The target is a CAAX protease from Pseudonocardia, possibly a single domain of it: MSNSPAGSASPLLIQQYLSPARLSTYVGACGGDLGTALGLYRWNASVSAAFWEVLGHGEVILRNAMHDQLTAHHQRRGLPGEWFDDPQGVFNNRTTDDVQTAKRRAGRGAPPGKVVAELSFGFWRYLLANRYSTTLWPAIRHAFPQLPRRGNTRPLLERPVNDLHLLRNRIAHHEPLIREPLHKRLASLEYVLDQIDPQVRVWALDDGGRLTTLLASRP

The starting nanobody, numbered sequentially rather than by an antibody scheme: QVQLVESGGALVQPGGSLRLSCAASGRFDSISNARWYRQAPGKEREWVAYISASGFFTLYEDSVKGRFTISRDDARNTVYLQMNSLKPEDTAVYYCAAWIKIRGLYYKYWGQGTQVTVSS

In silico complex, binder last:
């Protein structure tokens, strides 16, 4: 029978239920001290939750800004259906498959906005790829009026969006953020949203200082 | 009235260094993101560098990457461009542009420019 004090959990008991493998990165960062590692684990969970909120705002804003420009371009061209129906055959198989998956999730007869809401962050990041530089980027770039008007500007957006997609995936999979340049990732989100509209960026990142306070208070 | 004023432009030898300053004056809440542009004679204005409001994200046009550094000092309401290893091709009028928060809203301002000349 256990001799643990009534009503409290030991660090070893917590490690059992979180698993030694999951805690190993934190234990290593804390010189083998399990108690300190559990503190860092909690901090990582808090930072992940705070980042999830602002990344969520960023995803919705980015998605809608791109969707609006793709729609406007499609309508100006007089093309049938929606831009994601791809009547001109611009999409590769991956992009087509992603749209079909989104349509299934939205349900038969779903309005375009429901289909668009089912397209993942990775989908929108993929539309920024070099493969679409001559086909989709000419329309998509108008979602980012603060980008430079000349030069090869697509990579200036694609690179930070890719970094945010990778960060979003780490958070979604409960992966450690303790080795990520988190101040730089937050500033990358600021940059992406500033290319759309600085006033929208201010709204999206206004969390009462929660995220920056957490970043400054790492154990 | 809010103004951006660039300073620090000069005549310099190839390989030399200069630091440009872009100071914001007037009544405003804060400087958001800022950028440097340049315009060589007979050419269109081109983007040079970007800095986020926080200062943690910077970006550079390929031809200046590694030689130029953008920075900010919010206590002095000033954005800087440190230019090292200057080349004749860097000769231009340099402009700063910044979004400035005034009573909760954001407005884009341009400076009038400062001349940088790189010649032997």
């Amino acid at each position: 029978m256990s001799n643990s004090p009534a009503g409290s959990a030991s660090p070893l008991l917590i490690q059992q239920y979180l698993s030694p493998a999951r805690l190993s990165t934190y234990v290593g960062a804390c010189g083998g001290d399990l108690g300190t590692a559990l503190g860092l684990y909690r901090w990582n969970a808090s930072v992940s939750a705070a980042f999830w909120e602002v990344l969520g705002h960023g995803e919705v804003i980015l998605r809608n800004a791109m969707h609006d420009q793709l729609t406007a371009h499609h309508q100006r061209r007089g093309l049938p259906g929606e831009w994601f129906d791809d009547p001109q055959g611009v999409f590769n198989n991956r992009t087509t498959d992603d749209v079909q998956t989104a349509k299934r999730r939205a349900g038969r007869g779903a309005p375009p906005g429901k289909v668009v809401a089912e397209l993942s962050f990775g989908f929108w990041r993929y539309l920024l790829a070099n493969r679409y530089s001559t086909t989709l980027w000419p329309a998509i770039r108008h979602a980012f009026p603060q980008l430079p008007r000349r030069g090869n500007t697509r990579p200036l957006l694609e690179r930070p969006v890719n970094d945010l997609h990778l960060l979003r995936n780490r958070i979604a999979h409960h992966e450690p953020l303790i080795r990520e340049p988190l101040h730089k990732r937050l500033a990358s989100l600021e940059y992406v949203l500033d290319q759309i509209d600085p006033q929208v960026r201010v709204w999206a990142l206004d969390d009462g200082g929660r995220l920056t306070t957490l970043l400054a208070s790492r154990p | 009235q809010v103004q951006l004023v660039e300073s620090g432009g000069a005549l310099v030898q190839p390989g030399g260094s200069l630091r440009l300053s872009c100071a914001a004056s007037g009544r405003f809440d804060s400087i958001s993101n800022a950028r440097w542009y340049r315009q060589a004679p007979g050419k269109e204005r081109e983007w040079v560098a970007y800095i986020s409001a926080s200062g943690f994200f910077t970006l550079y046009e390929d031809s200046v990457k590694g030689r130029f550094t953008i920075s900010r000092d919010d206590a002095r309401n000033t954005v800087y461009l440190q230019m090292n290893s200057l080349k004749p091709e860097d000769t231009a009028v340099y402009y700063c542009a910044a979004w400035i928060k005034i009573r909760g809203l954001y407005y884009k301002y341009w400076g009038q420019g400062t001349q940088v000349t790189v010649s032997s």

Every structure and outcome here comes from comparing computed predictions, not from measurement.

Q: Which better describes the W99F variant: a stronger predicted binder than the starting design, or a weaker one?

A: A stronger predicted binder. In CDR3, W99 rests against the target's Q146 and P198 and hydrogen-bonds to Q146. Phenylalanine keeps both packing contacts but has no ring nitrogen to make the bond. A hydrogen bond from binder Y50 to target D194 also disappears. These losses do not explain the gain, though the smaller ring may simply fit better. This variant becomes the reference, the best design so far, on which further substitutions are made.

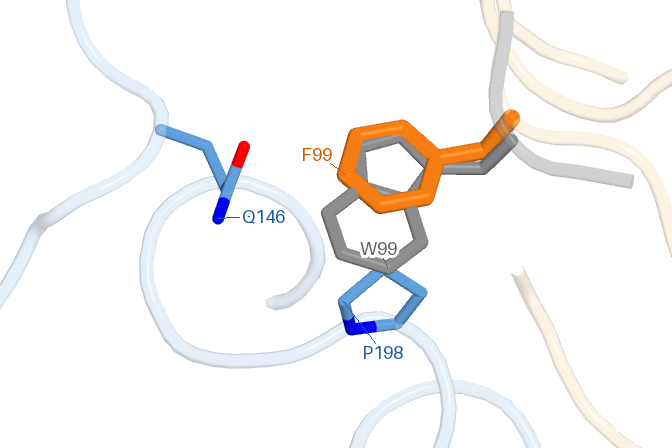
W99F beside target Q146 and P198, with the old side chain in gray, the new one in orange and target residues in blue. The close-ups each come from a single predicted structure, whose polar contacts are dashed; the discussion ignores those that don't recur across predictions.

Q: How would S54K change the binder's predicted engagement with the target?

A: It weakens predicted engagement. S54 in CDR2 hydrogen-bonds to the target's E190. Lysine might seem a natural partner for glutamate, but the variant cannot be placed reliably on the target. Perhaps the long side chain overshoots a partner that the short hydroxyl reaches easily. The reference keeps S54.

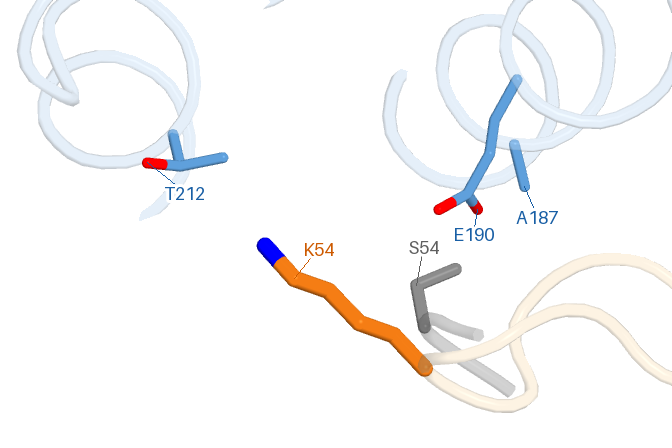
S54K with target A187, E190 and T212.

Q: Does A53L give this binder better predicted affinity than the reference has?

A: No, about equal predicted affinity. A53 in CDR2 hydrogen-bonds to target E190 through its backbone, and leucine preserves that bond. The larger side chain also leans on E190, and binder Y106 gains a backbone hydrogen bond to target Q199. The additions bring no clear benefit, possibly because a hydrocarbon offers little to a charged carboxylate. A53L is not carried forward.

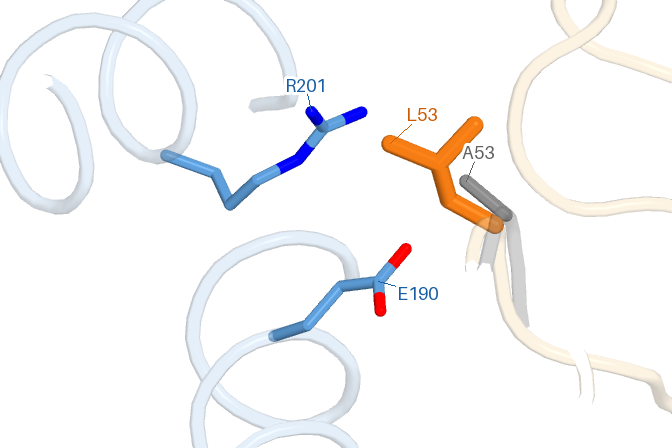
A53L with target E190 and R201.

Q: Going by the predictions, is L105T something I'd regret ordering?

A: Not really; predicted binding is essentially unchanged. L105 in CDR3 only grazes the target's Q199, and threonine does the same. A residue so marginal to the interface can apparently become smaller and more polar at little cost. With nothing gained, the reference keeps leucine.

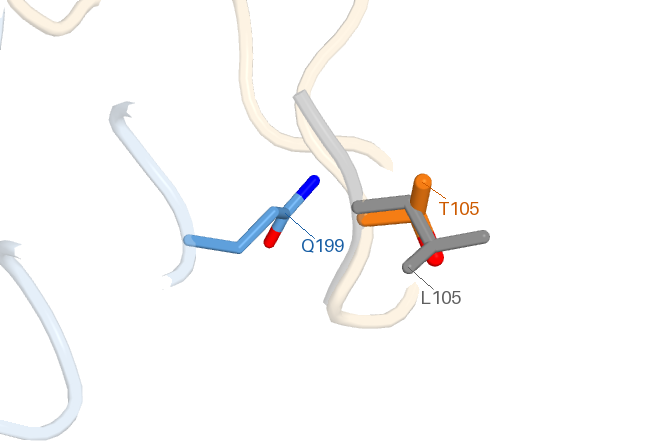
L105T with target Q199.

Q: Is the N33V variant a gain, a loss or neutral for modelled binding?

A: A large loss in modelled binding. N33 in CDR1 hydrogen-bonds to the target's D194, and with valine no dependable binding arrangement emerges. Valine's side chain cannot donate a hydrogen bond, so it probably leaves the aspartate facing a nonpolar group where it had a polar partner. N33 stays.

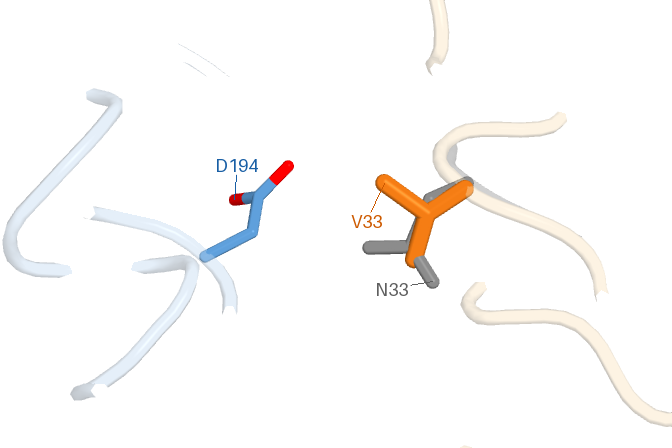
N33V with target D194.

Q: Is the N33R+Y106F variant expected to be a stronger binder than the reference, or a weaker one?

A: It is expected to be much weaker. In the reference, N33 bonds to target D194, while Y106 in CDR3 lies against target P198 and V202. The variant's position is too uncertain to assign new contacts. Arginine could pair with aspartate in principle but may be too long here, whereas phenylalanine removes only tyrosine's hydroxyl. Because the substitutions arrive together, the loss cannot be pinned on either, and neither is kept.

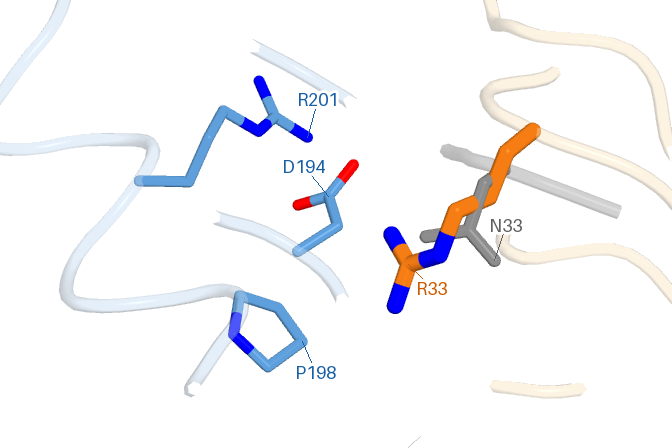
N33R with target D194, P198 and R201.

Q: What would Y50L do to the binder's modelled engagement with the target?

A: It greatly weakens modelled engagement. Y50 in CDR2 sits against the target's Y191, and the leucine variant finds no convincing fit. The bond from Y50 to target D194 is already absent in the reference, so the likelier cost is the aromatic ring, whose broad face a shorter, branched leucine cannot reproduce. Y50 is retained.

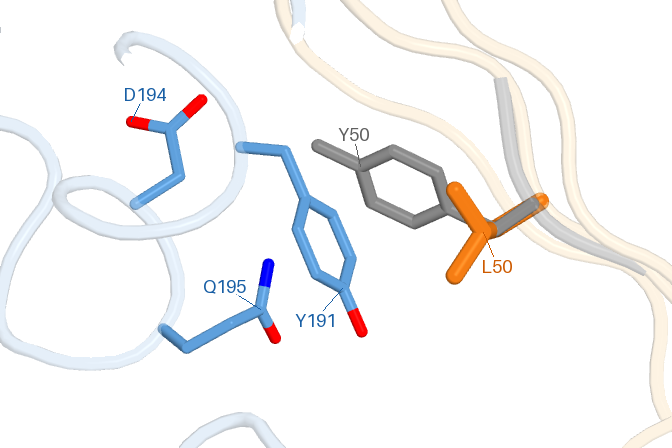
Y50L laid onto the earlier design's pose, with target Y191, D194 and Q195.

Q: Does K101R+K108N give better computed affinity than the reference has?

A: Yes, better computed affinity. Both positions are in CDR3. Neither lysine nor arginine at 101 holds a persistent contact with the target, and K108 merely brushes target Q146, while N108 has no regular partner. Binder R35 also loses its hydrogen bonds to the target's Q195 and Q146 backbone. The contacts do not account for the improvement, and neither substitution can be credited alone. Both join W99F in the reference.

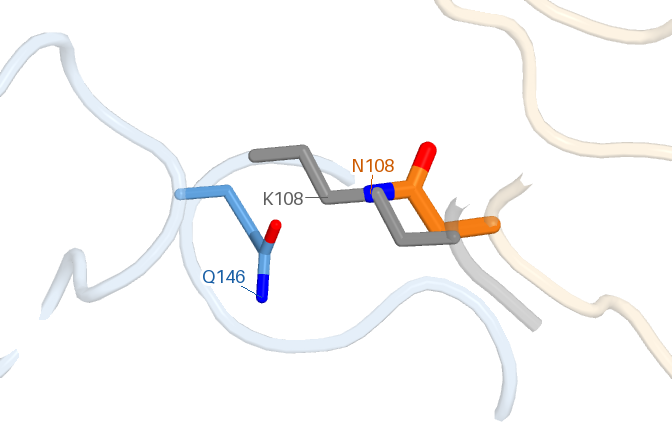
K108N with target Q146.

Q: Would I regret ordering N33S, as far as predicted binding goes?

A: Probably; predicted binding gets worse. Serine still hydrogen-bonds to target D194, as asparagine does, so having a bond is not the whole story. The longer amide may meet the carboxylate at a better distance or angle. The loss is milder than with valine, which fits the idea that a small donor is a partial replacement. The reference keeps N33.

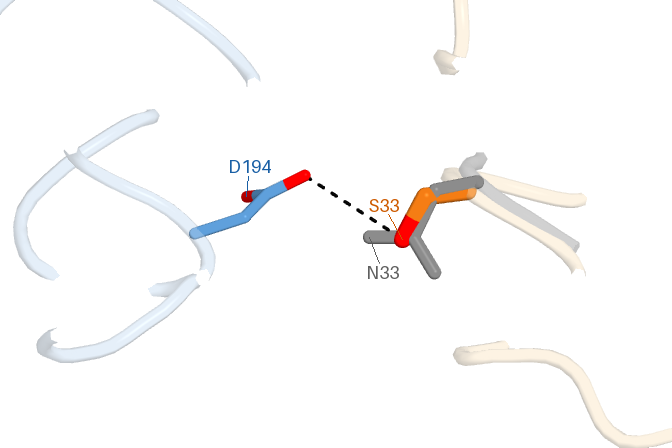
N33S with target D194.

Q: How should Y50V+L105F be labelled for predicted binding: gain, loss or neutral?

A: A large predicted loss. The reference has Y50 against target Y191 and L105 in glancing contact with target Q199, while the variant has no trustworthy placement. The earlier single substitutions make the missing ring at 50 the likelier cause, since leucine there is costly and threonine at 105 is tolerated. A bulky phenylalanine at 105 is untested alone, however, and could contribute. Both are dropped.

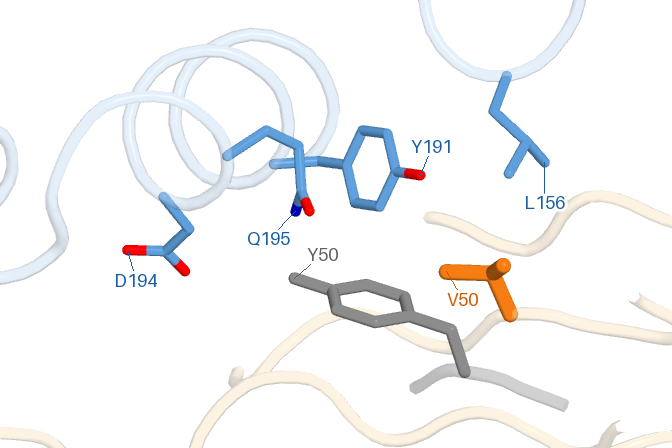
Y50V with target L156, Y191, D194 and Q195.

Q: Which describes N33H+S54H: a stronger predicted binder than the reference, or a weaker one?

A: A far weaker predicted binder. N33 bonds to target D194, while S54 now only skims target A187 and E190. With both histidines present, the complex is too poorly defined to read contacts from. Histidine can form hydrogen bonds, but its rigid ring may be too bulky at either site. Both positions have been sensitive on their own, so either or both could be responsible. The reference is unchanged.

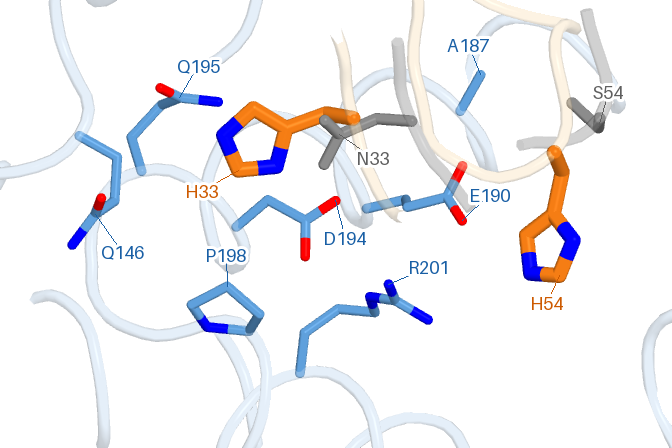
N33H+S54H with target residues including A187, E190 and D194.

Q: How would F56D+F99W alter computed engagement with the target?

A: It sharply weakens computed engagement. F56 in CDR2 presses against the target's H183, whereas aspartate gives up that contact and scarcely reaches target A187. At 99, phenylalanine contacts target P198, and the restored tryptophan contacts both P198 and Q146. Trading a ring for a short, charged group at 56 plausibly costs useful packing, but F99W also reverses an earlier gain, so the two may share the loss. Neither is adopted.

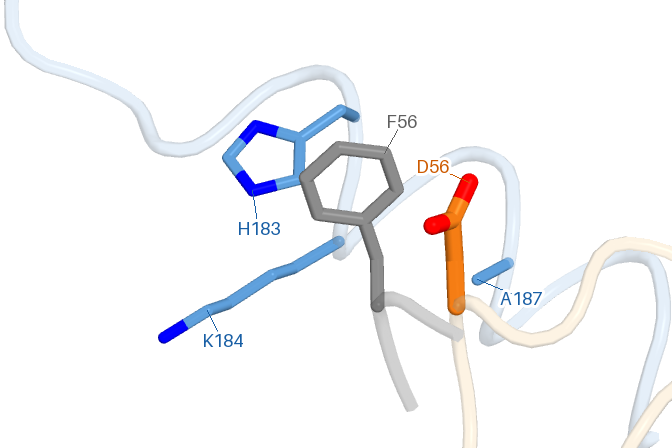
F56D with target H183, K184 and A187.

Q: Does F56Q improve on the reference's expected affinity?

A: No, expected affinity is much poorer. The ring that meets target H183 is gone, and the variant settles into no clear position on the target. Glutamine is uncharged and is the only substitution, so position 56 can suffer badly without any added negative charge. This suggests that the site depends on phenylalanine's flat, hydrophobic surface. F56 stays.

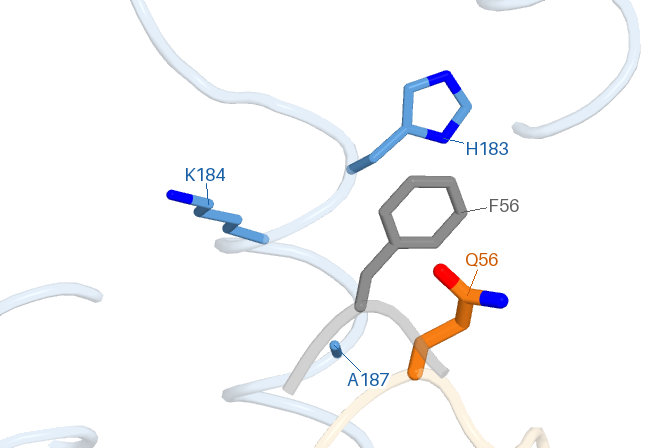
F56Q with target H183, K184 and A187.

Q: Is F99I an order I'd regret, judging by modelled binding?

A: Probably; modelled binding gets far worse. F99 lies against target P198, while isoleucine maintains no consistent contact with the target. Aromatic faces often pair well with proline rings, and hydrophobicity alone seems insufficient here. Since tryptophan also fares worse than phenylalanine, the preference appears to be for a ring of moderate size. The reference keeps F99.

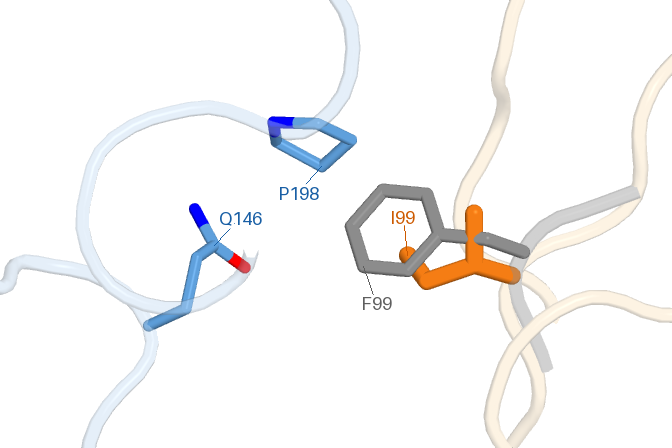
F99I with target Q146 and P198.

Q: Does A53S count as a gain, a loss or neutral for predicted binding?

A: A predicted gain. Serine preserves alanine's backbone hydrogen bond to target E190 and adds a side-chain bond to the same residue. Binder F57 also picks up contact with target K184. A hydroxyl is a good donor to a carboxylate, which may be why serine helps where leucine's extra packing does not. A53S is carried forward.

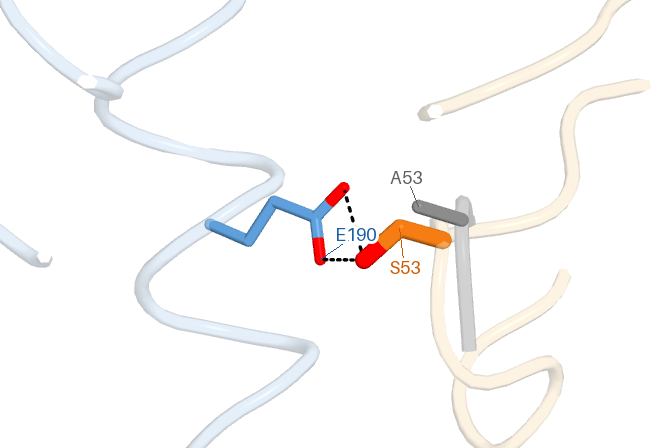
A53S with target E190.

The best design overall is A53S+W99F+K101R+K108N: QVQLVESGGALVQPGGSLRLSCAASGRFDSISNARWYRQAPGKEREWVAYISSSGFFTLYEDSVKGRFTISRDDARNTVYLQMNSLKPEDTAVYYCAAFIRIRGLYYNYWGQGTQVTVSS

It is predicted to bind far better than the starting design, with moderate confidence in the modelled interface.

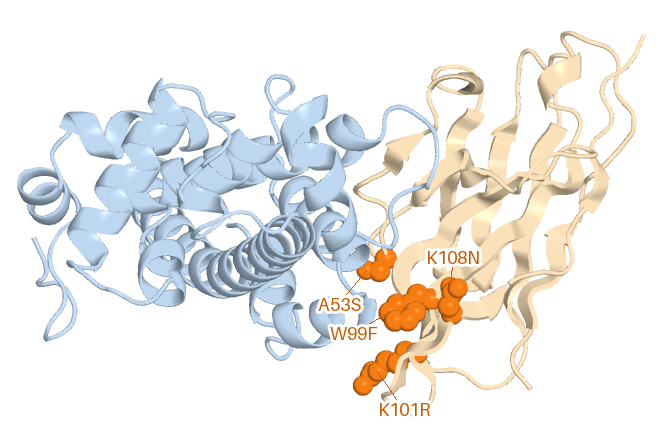
The whole final complex, with the target in pale blue, the binder in pale orange and the side chains that differ from the start as orange spheres.

Against this target, the predictions favor aromatic side chains laid on its helices: binder Y50 on target Y191, F56 on target H183 and F99 on target P198. They also favor compact hydrogen-bond donors facing the acidic residues, with asparagine at 33 for target D194 and serine at 53 for target E190. Serine is the best residue tried at 54. R101 and N108 are favored as a pair, for reasons the contacts leave open, while 105 tolerates threonine.

Other contacts appear in the final model without having been tested individually. Binder F57 spreads across target P160, K184, A187, S188 and Y191, and binder L59 also meets Y191. Binder Y106 contacts target Q199 and V202, and binder S32 bonds to target R201. From the binder's framework, W47 covers target P148 and L156, and E44 forms a salt bridge with target R150, while K65 lies near the like-charged target R159, a possible liability.

The predictions argue against replacing the rings at 50 and 99 with aliphatic side chains, or the ring at 56 with a polar one. They also disfavor removing the donor at 33, and give no support to long basic residues at 33 or 54, even with an acid nearby. At these sites, size and hydrogen-bond geometry appear to matter more than opposite charge.